Interface mutations in an antibody Fv against a stress-response A/B barrel protein

The starting design was an antibody Fv modelled against a stress-response A/B barrel domain-containing protein from Eubacteriales, where it sat across a helical surface and the adjoining loop.

Target sequence: MIRHIVMFKFKEEAEGRSKKENIDIAKKMFMELKNEITYIFKDEVKINSEEADSSNYDLIYIADFNNIEELNKYSVHPEHLKLVSFIKNVREERACIDFEI

Starting Fv: VH: QVQLVQSGAEVKKPGASVKVSCKAFGYTFTYYAIHWVRQAPGQGLEWVGWINMEDGVTKYAQKFQGRVTMTRDTSISTAYMELSRLRSDDTAVYYCARLRADELLKNKQVWGQGTMVTVSS VL: DIQMTQSPSSVSASVGDRVTIACRASQDISEYLNWYQQRPGKAPQLLIYAADDLISGVPSRFSGSGSGTDFTLTINSLQPEDFATYYCQQWDTKITTFGGGTKLEIK

The two are predicted to dock like this:
């Protein structure tokens, strides 16, 4: 089983919205993925705590896939591509790791 | 503009089967799953299952396993739910729905008008 | 299947009252919970998405809260048009399920 972890740091303002607004939109887009992408086994999306260091990454998405082939299929799924298109316009930084569990 | 239009009411005898259709308009049919939800008279909402339109993968509530089949015909943007071995407690309104809500794209959930299935007993 | 326990099953209240409806999941569903309003003879309408996100066009007197297993819908300053049945729905990756519903009757 493959665990996919991605983190984003958002711009202070982008697309006519505040950082907080864009984070909330991204969170909801990540949550929606499992409604359409049947091979996401388990996922979780969380936001950096308001009490935490503001220099931290802002949002984390964690998703489990059966294998690397399903992760690759996820990468090109239309729903994922919509999310990627949005995120690219509002993020400053991205970090990602994929590992076996 | 975006809508789901269901087939008309059905009256069935116990032991029969029913097949309800749900035709989609105004969006790319294969991009969104269709859920089926029923409601018996005076009762709550009960999820029956869903079907992914792209690959046809289904998931059913345990209560309906072995009695329900969900299919689609992408050439006419239509989803189907077939329920077999009907009994009187299957009497309900059956809804199809696109349950995705997306604030960025301003997509609302879309519910069909419902199909009344009456099983006389 | 994840079981959703909704309480109370019915409530009778006056215009201007605050009403709170609870929903409990049989396991941790994070924030994968929606709230619906249903009027007699109509399909359900989504009120709150992902525990606390108010759908556009829904009056601000509606609010949702919770995470994990315990969720609430609150209606502040109840209005006559709020007479309806309310459902929670979990949408974690396995099987979606609805709560049993709460019928809100206006005195």

All structures and binding effects described here came from computational prediction, with nothing measured. Binder residues carry H: or L: for the heavy or light chain, and target residues have no prefix. Numbering is sequential along each chain.

In the heavy chain, H:Arg100 formed salt bridges with Glu32 and Glu79, while H:Leu104 lay on a hydrophobic patch of Ile25, Met29 and Phe86. H:Trp50, H:Asn52 and H:Val57 gathered around Thr38 in the loop. The light chain covered Met31 with L:Tyr32, L:Ala50 and L:Trp91, and paired L:Glu31, L:Asp53 and L:Asp92 with Lys27, Lys28 and Lys34, respectively.

1. This mutant had tyrosine in place of L:Ala50, which rested against Lys28 and Met31. It was strongly disfavored by the calculation. No reliable pose emerged, but a plausible explanation is that the ring could not fit where a methyl group had met the helix.

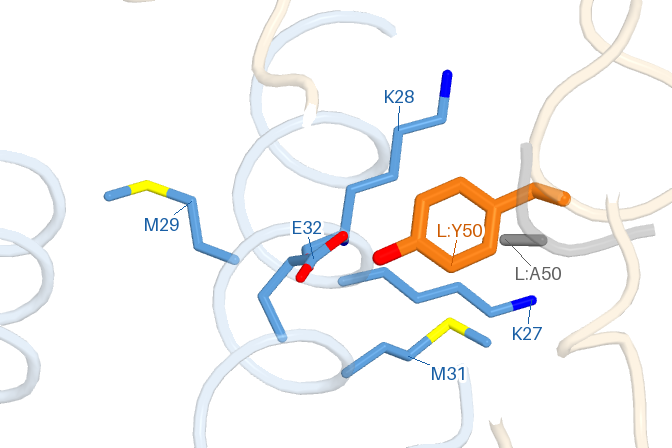
Tyrosine in place of L:Ala50 near Lys28 and Met31, with the old side chain gray, the new one orange and target residues blue. These views use one predicted model apiece and draw its polar contacts as dashes; a bond that most other predictions lack is treated as absent in the text.

2. Serine went in place of H:Ala33, whose backbone hydrogen-bonded to Glu36, and arginine in place of L:Lys94, which had no lasting contact. The pair was computed to be strongly favorable and became the running best. Serine added a hydrogen bond to Glu36, while arginine bonded to the backbone of Lys34, Ile37, Thr38 and Ile40. A guanidinium group can serve several carbonyls at once, which probably suited this loop, though either mutation could have contributed.

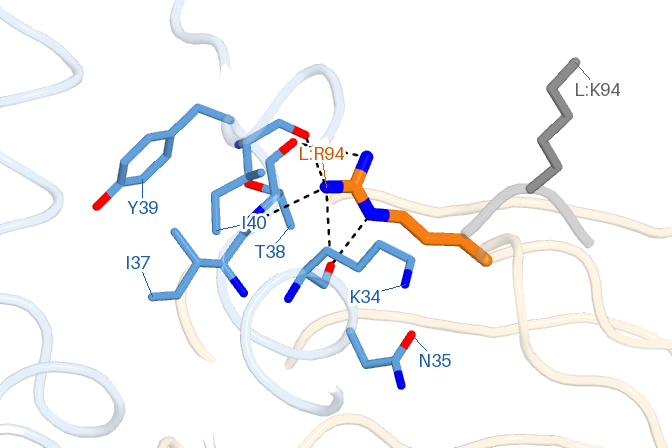
Arginine in place of L:Lys94 beside Lys34, Ile37, Thr38 and Ile40, with the old binder superimposed on the new pose.

3. Asparagine was put in place of H:Arg100, the partner of Glu32 and Glu79. The calculation disfavored it. Asparagine hydrogen-bonded to Glu32 and Glu36 but gave up both salt bridges, suggesting that this acidic cluster preferred a long, positive side chain.

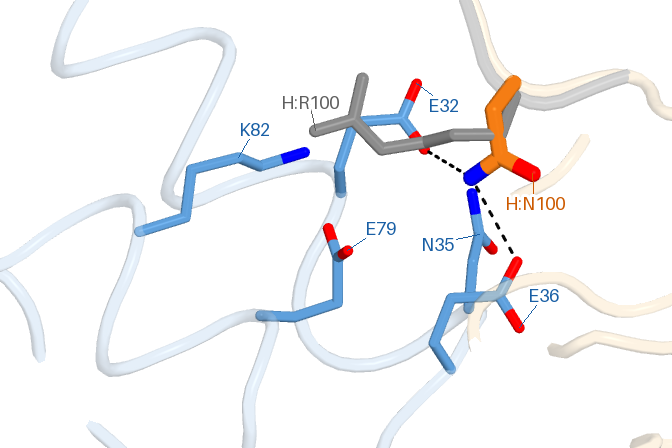
Asparagine in place of H:Arg100, with Glu32, Glu36 and Glu79.

4. This mutant combined isoleucine in place of H:Asp102, then paired with Lys82, and lysine in place of the loop-binding L:Arg94. It was computed to be highly unfavorable. Isoleucine lay against Lys28 and Glu32, and lysine made no persistent contact. The new packing apparently could not repay the lost salt bridge and backbone bonds.

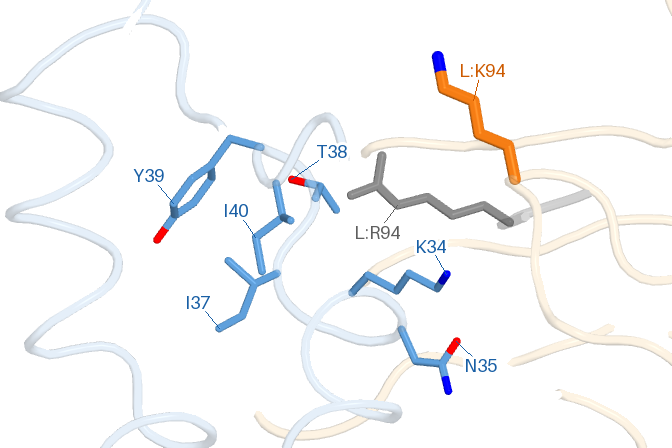
Lysine in place of L:Arg94, with Lys34, Ile37, Thr38 and Ile40.

5. Tyrosine in place of H:Ser33 came with aspartate in place of H:Asn52; both original residues hydrogen-bonded to Glu36, and the asparagine also touched Thr38. The calculation heavily disfavored the pair. The complex could not be placed confidently, so crowding by tyrosine and repulsion between aspartate and Glu36 remained guesses.

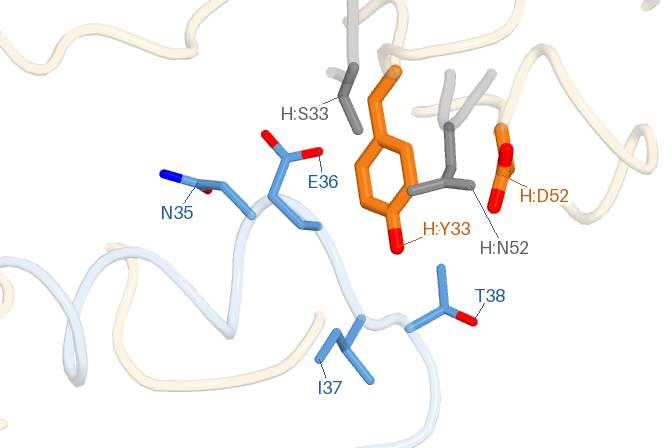
Tyrosine in place of H:Ser33 and aspartate in place of H:Asn52, near Glu36 and Thr38.

6. Tryptophan was put in place of H:Leu104, which in the running best touched Met29 and Phe86. This was computed to be favorable and was carried forward. The indole contacted Ile25, Lys28 and Met29, while H:Leu105 reached Met29 and H:Arg100 gained a salt bridge to Glu36. Broader coverage of the hydrophobic patch was a likely reason.

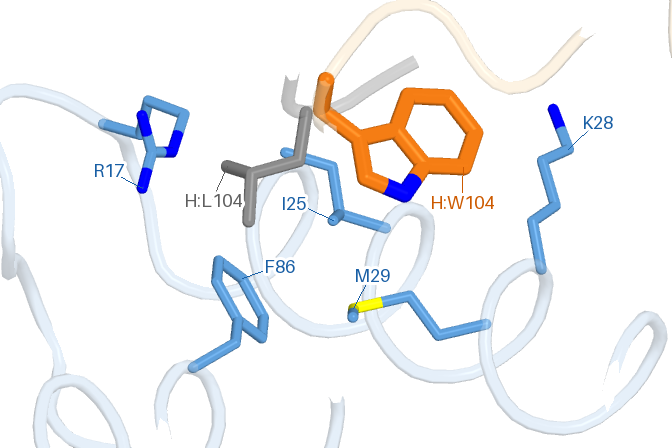
Tryptophan in place of H:Leu104, with Ile25, Lys28, Met29 and Phe86.

7. Arginine went in place of H:Asp55, which hydrogen-bonded to Thr38, and proline in place of L:Tyr32, which touched Met31 and bonded to Lys34. The mutant was strongly disfavored by the calculation. Arginine reached Tyr39 and Glu70 but sat near the positive Lys73, and proline kept only Met31. H:Arg100 also lost its bridges to Glu32 and Glu36, so the damage may have spread beyond the mutated sites.

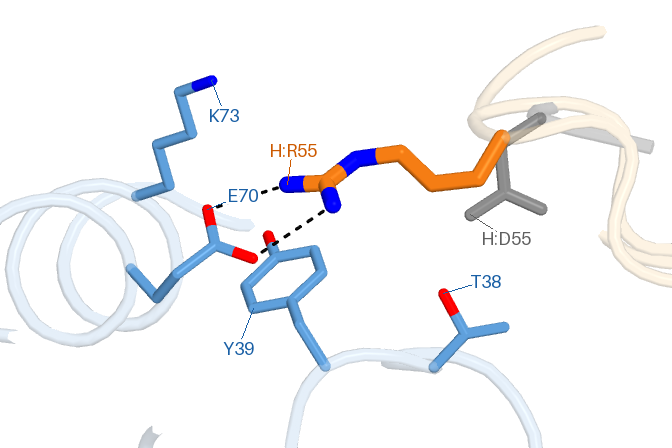
Arginine in place of H:Asp55, with Thr38, Tyr39, Glu70 and Lys73.

8. Alanine in place of H:Ser33, which bonded to Asn35 and Glu36, accompanied threonine in place of H:Leu105, which contacted Met29 and Lys82. Together they were computed to be very unfavorable. Alanine only grazed its neighbors, threonine made no regular contact, and H:Arg100 lost its bridge to Glu32. Both smaller side chains probably gave up something useful.

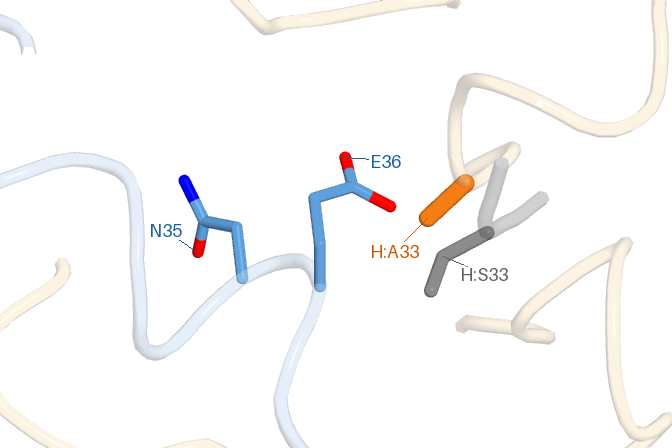
Alanine in place of H:Ser33, beside Asn35 and Glu36.

9. This mutant carried glutamine in place of H:Asp55 and arginine in place of L:Tyr49, which hydrogen-bonded to Thr38 and Glu32, respectively. The calculation disfavored it by a wide margin. Glutamine still bonded to Thr38, and arginine formed a salt bridge with Glu32. H:Arg100 lost its bridge to Glu36 and L:Tyr32 its bond to Lys34, but the contacts did not readily explain so large a drop.

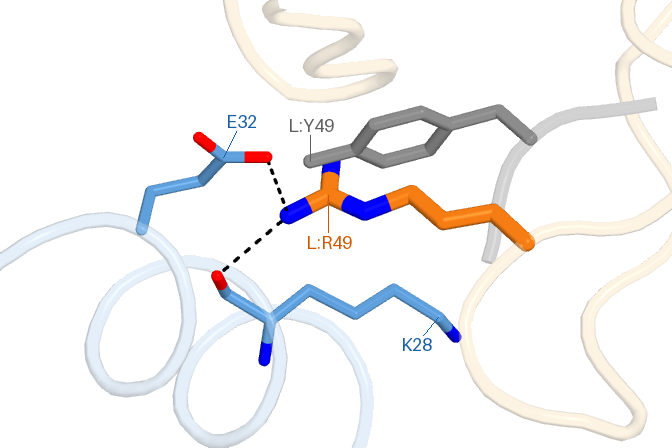
Arginine in place of L:Tyr49, with Lys28 and Glu32.

10. Alanine went in place of H:Ser33, the partner of Asn35 and Glu36, and lysine in place of L:Arg94, which held the loop backbone. This return to the starting residues was computed to be strongly unfavorable. Alanine made only glancing contact, and lysine bonded to Thr38 and Ile40 but not Lys34 or Ile37. The pair's hydrogen bonds seemed to matter even with H:Trp104 present.

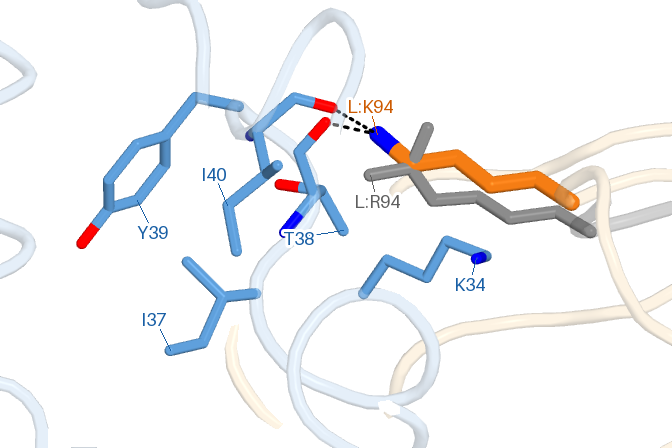
Lysine in place of L:Arg94, near Lys34, Ile37, Thr38 and Ile40.

11. Aspartate in place of H:Glu54, which bonded to His77, was combined with glutamate in place of H:Trp104, which covered Ile25, Lys28 and Met29. The combination was disfavored by the calculation. The shorter aspartate no longer held His77, and glutamate left the hydrophobic patch for Lys82. That salt bridge presumably did not offset the losses.

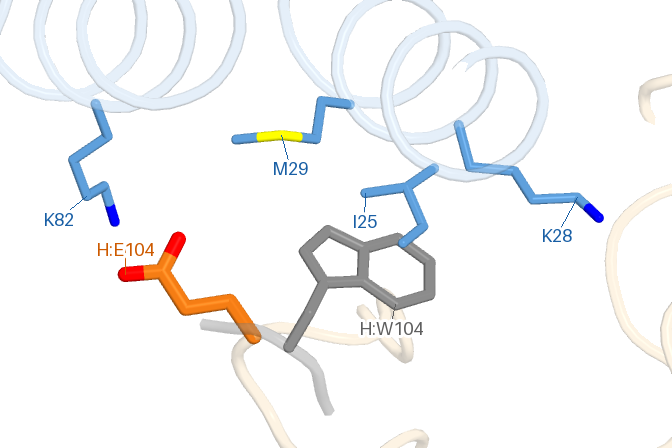
Glutamate in place of H:Trp104, with Ile25, Met29 and Lys82.

12. Phenylalanine was put in place of L:Tyr32, which lay on Met31 and bonded to Lys34. The mutation was computed to be unfavorable. The ring stayed on Met31, but the Lys34 bond disappeared, as did the bridge from H:Arg100 to Glu36. The hydroxyl therefore appeared useful in this background.

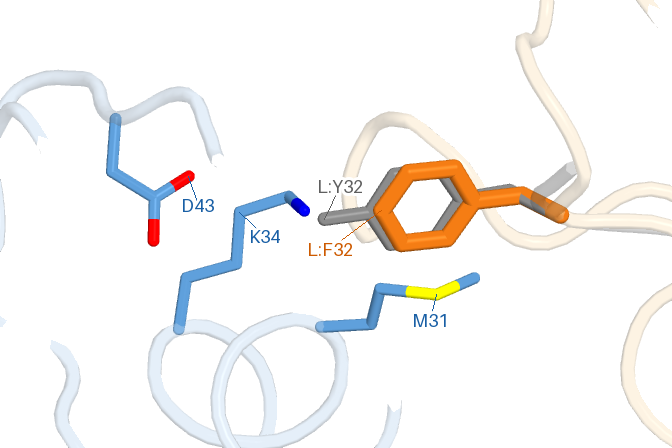
Phenylalanine in place of L:Tyr32, with Met31, Lys34 and Asp43.

13. Aspartate went in place of L:Ser30, which had no consistent contact, and lysine in place of L:Asp92, whose backbone bonded to Lys34. The calculation favored this mutant, making it the running best. Aspartate formed a salt bridge with Lys46 and lysine kept the backbone bond, although L:Tyr32 lost its bond to Lys34. The added charge pair may have helped, but neither mutation was tested alone.

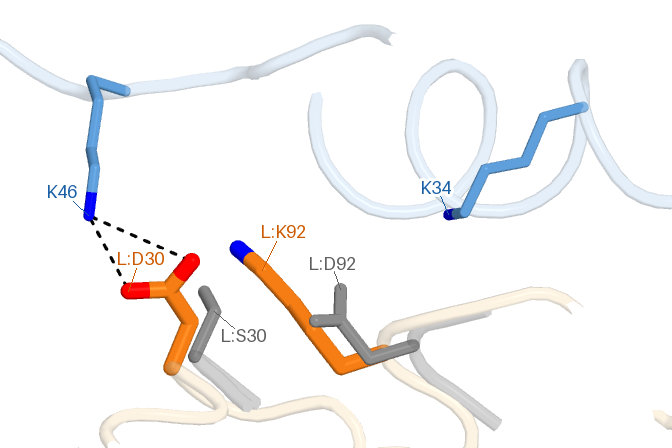
Lysine in place of L:Asp92 and aspartate in place of L:Ser30, with Lys34 and Lys46.

14. This mutant had tryptophan in place of H:Arg100, which bridged Glu32, Glu36 and Glu79, and phenylalanine in place of L:Tyr32, which touched Met31. It was computed to be highly unfavorable. No trustworthy pose resulted, though a bulky neutral ring would be expected to suit the acidic cluster poorly, and the phenylalanine had already been disfavored alone.

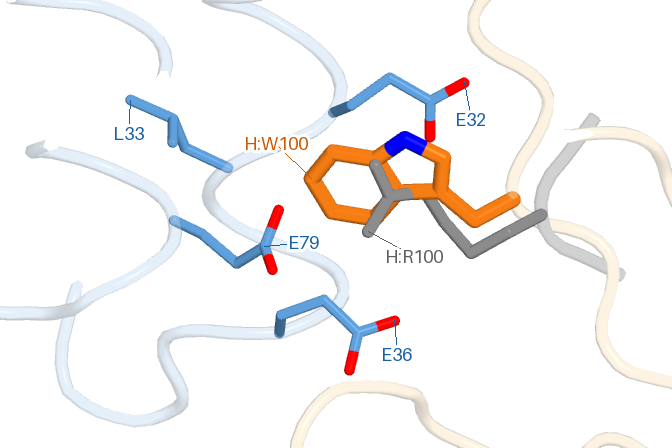
Tryptophan in place of H:Arg100, near Glu32, Glu36 and Glu79.

15. Histidine in place of H:Asn52, which contacted Glu36 and Thr38, came with alanine in place of H:Trp104, by then resting on Arg17, Ile25, Met29 and Phe86. The pair was computed to be roughly neutral, and the running best stood. Histidine added packing and a hydrogen bond at Glu36, alanine scarcely reached the patch, and H:Glu54 lost His77. A gain at one site may have balanced a loss at the other.

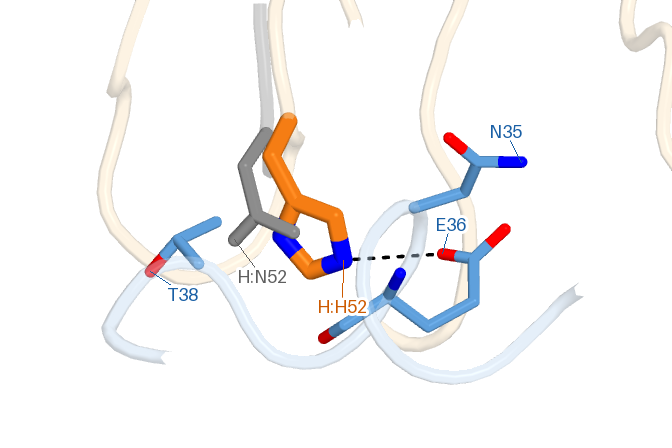
Histidine in place of H:Asn52, with Asn35, Glu36 and Thr38.

16. Glycine went in place of H:Trp104 on the hydrophobic patch, and lysine in place of L:Arg94 on the loop. The calculation disfavored the mutant. Glycine only brushed Ile25 and Met29, while lysine bonded to the backbone of Thr38 and Ile40 but no longer to Lys34 or Ile37. Thinner contact at both sites probably contributed.

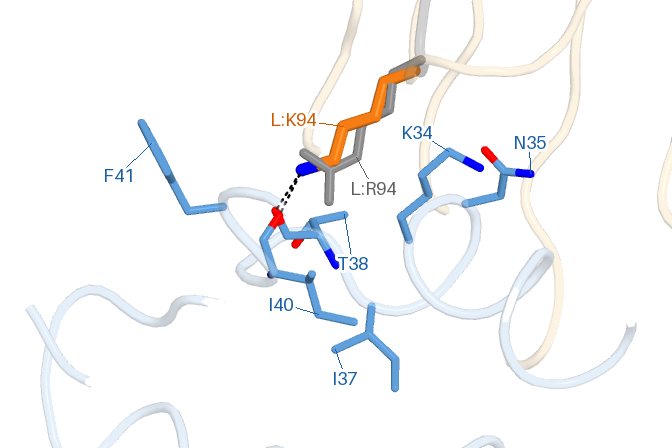
Lysine in place of L:Arg94, beside Lys34, Thr38 and Ile40.

17. The same patch and loop contacts were changed with lysine in place of H:Trp104 and methionine in place of L:Arg94. This pairing was computed to be very unfavorable. Lysine retained only Ile25, and methionine hardly touched Lys34 and Thr38. The chemistry looked mismatched at both sites, with a charge on the nonpolar patch and no side-chain donor for the loop carbonyls.

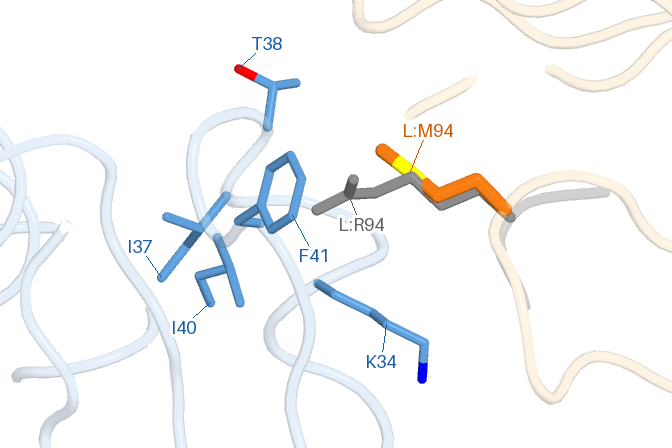
Methionine in place of L:Arg94, with Lys34, Ile37, Thr38 and Ile40.

18. Glutamine in place of H:Ser33, which bonded to Asn35 and Glu36, was joined by lysine in place of L:Asp53, which paired with Lys28 close to Asp24. The mutant was heavily disfavored by the calculation. Glutamine kept the bonds involving backbone but lost the side-chain bond to Glu36, and lysine made little contact with Lys28. The missing bond and the charge reversal were both plausible causes.

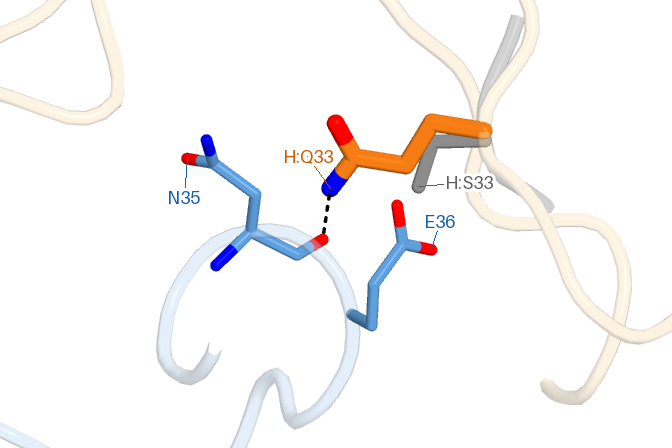
Glutamine in place of H:Ser33, beside Asn35 and Glu36.

The best design overall was mutant 13, which carried H:Ser33, H:Trp104, L:Asp30, L:Lys92 and L:Arg94. It was strongly favored over the start, and its interface was confidently predicted.

Final Fv: VH: QVQLVQSGAEVKKPGASVKVSCKAFGYTFTYYSIHWVRQAPGQGLEWVGWINMEDGVTKYAQKFQGRVTMTRDTSISTAYMELSRLRSDDTAVYYCARLRADEWLKNKQVWGQGTMVTVSS VL: DIQMTQSPSSVSASVGDRVTIACRASQDIDEYLNWYQQRPGKAPQLLIYAADDLISGVPSRFSGSGSGTDFTLTINSLQPEDFATYYCQQWKTRITTFGGGTKLEIK

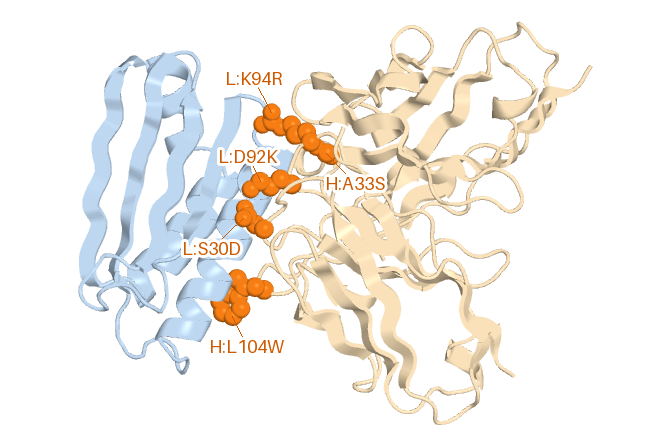
The final complex, with the target pale blue, the binder pale orange and side chains that differ from the start as orange spheres.

For this target, the predictions favored arginine at H:100 among Glu32, Glu36 and Glu79, tryptophan at H:104 on the patch around Ile25 and Met29, and tyrosine at L:32 against Met31. Single mutations supported each preference, although alanine at H:104 was tolerated alongside H:His52. Paired mutations pointed to a small hydroxyl side chain at H:33 beside Glu36, and to arginine at L:94 donating hydrogen bonds to the loop backbone. The favored design also kept heavy-chain packing around Thr38 and set acidic light-chain residues opposite Lys27, Lys28 and Lys46.

The predictions argued against a large ring at L:50 and against removing the charge at H:100. With less certainty, because these changes came in pairs, they also disfavored larger residues at H:33, charged residues at H:104, a positive residue at L:53, and lysine or methionine as a stand-in for L:Arg94.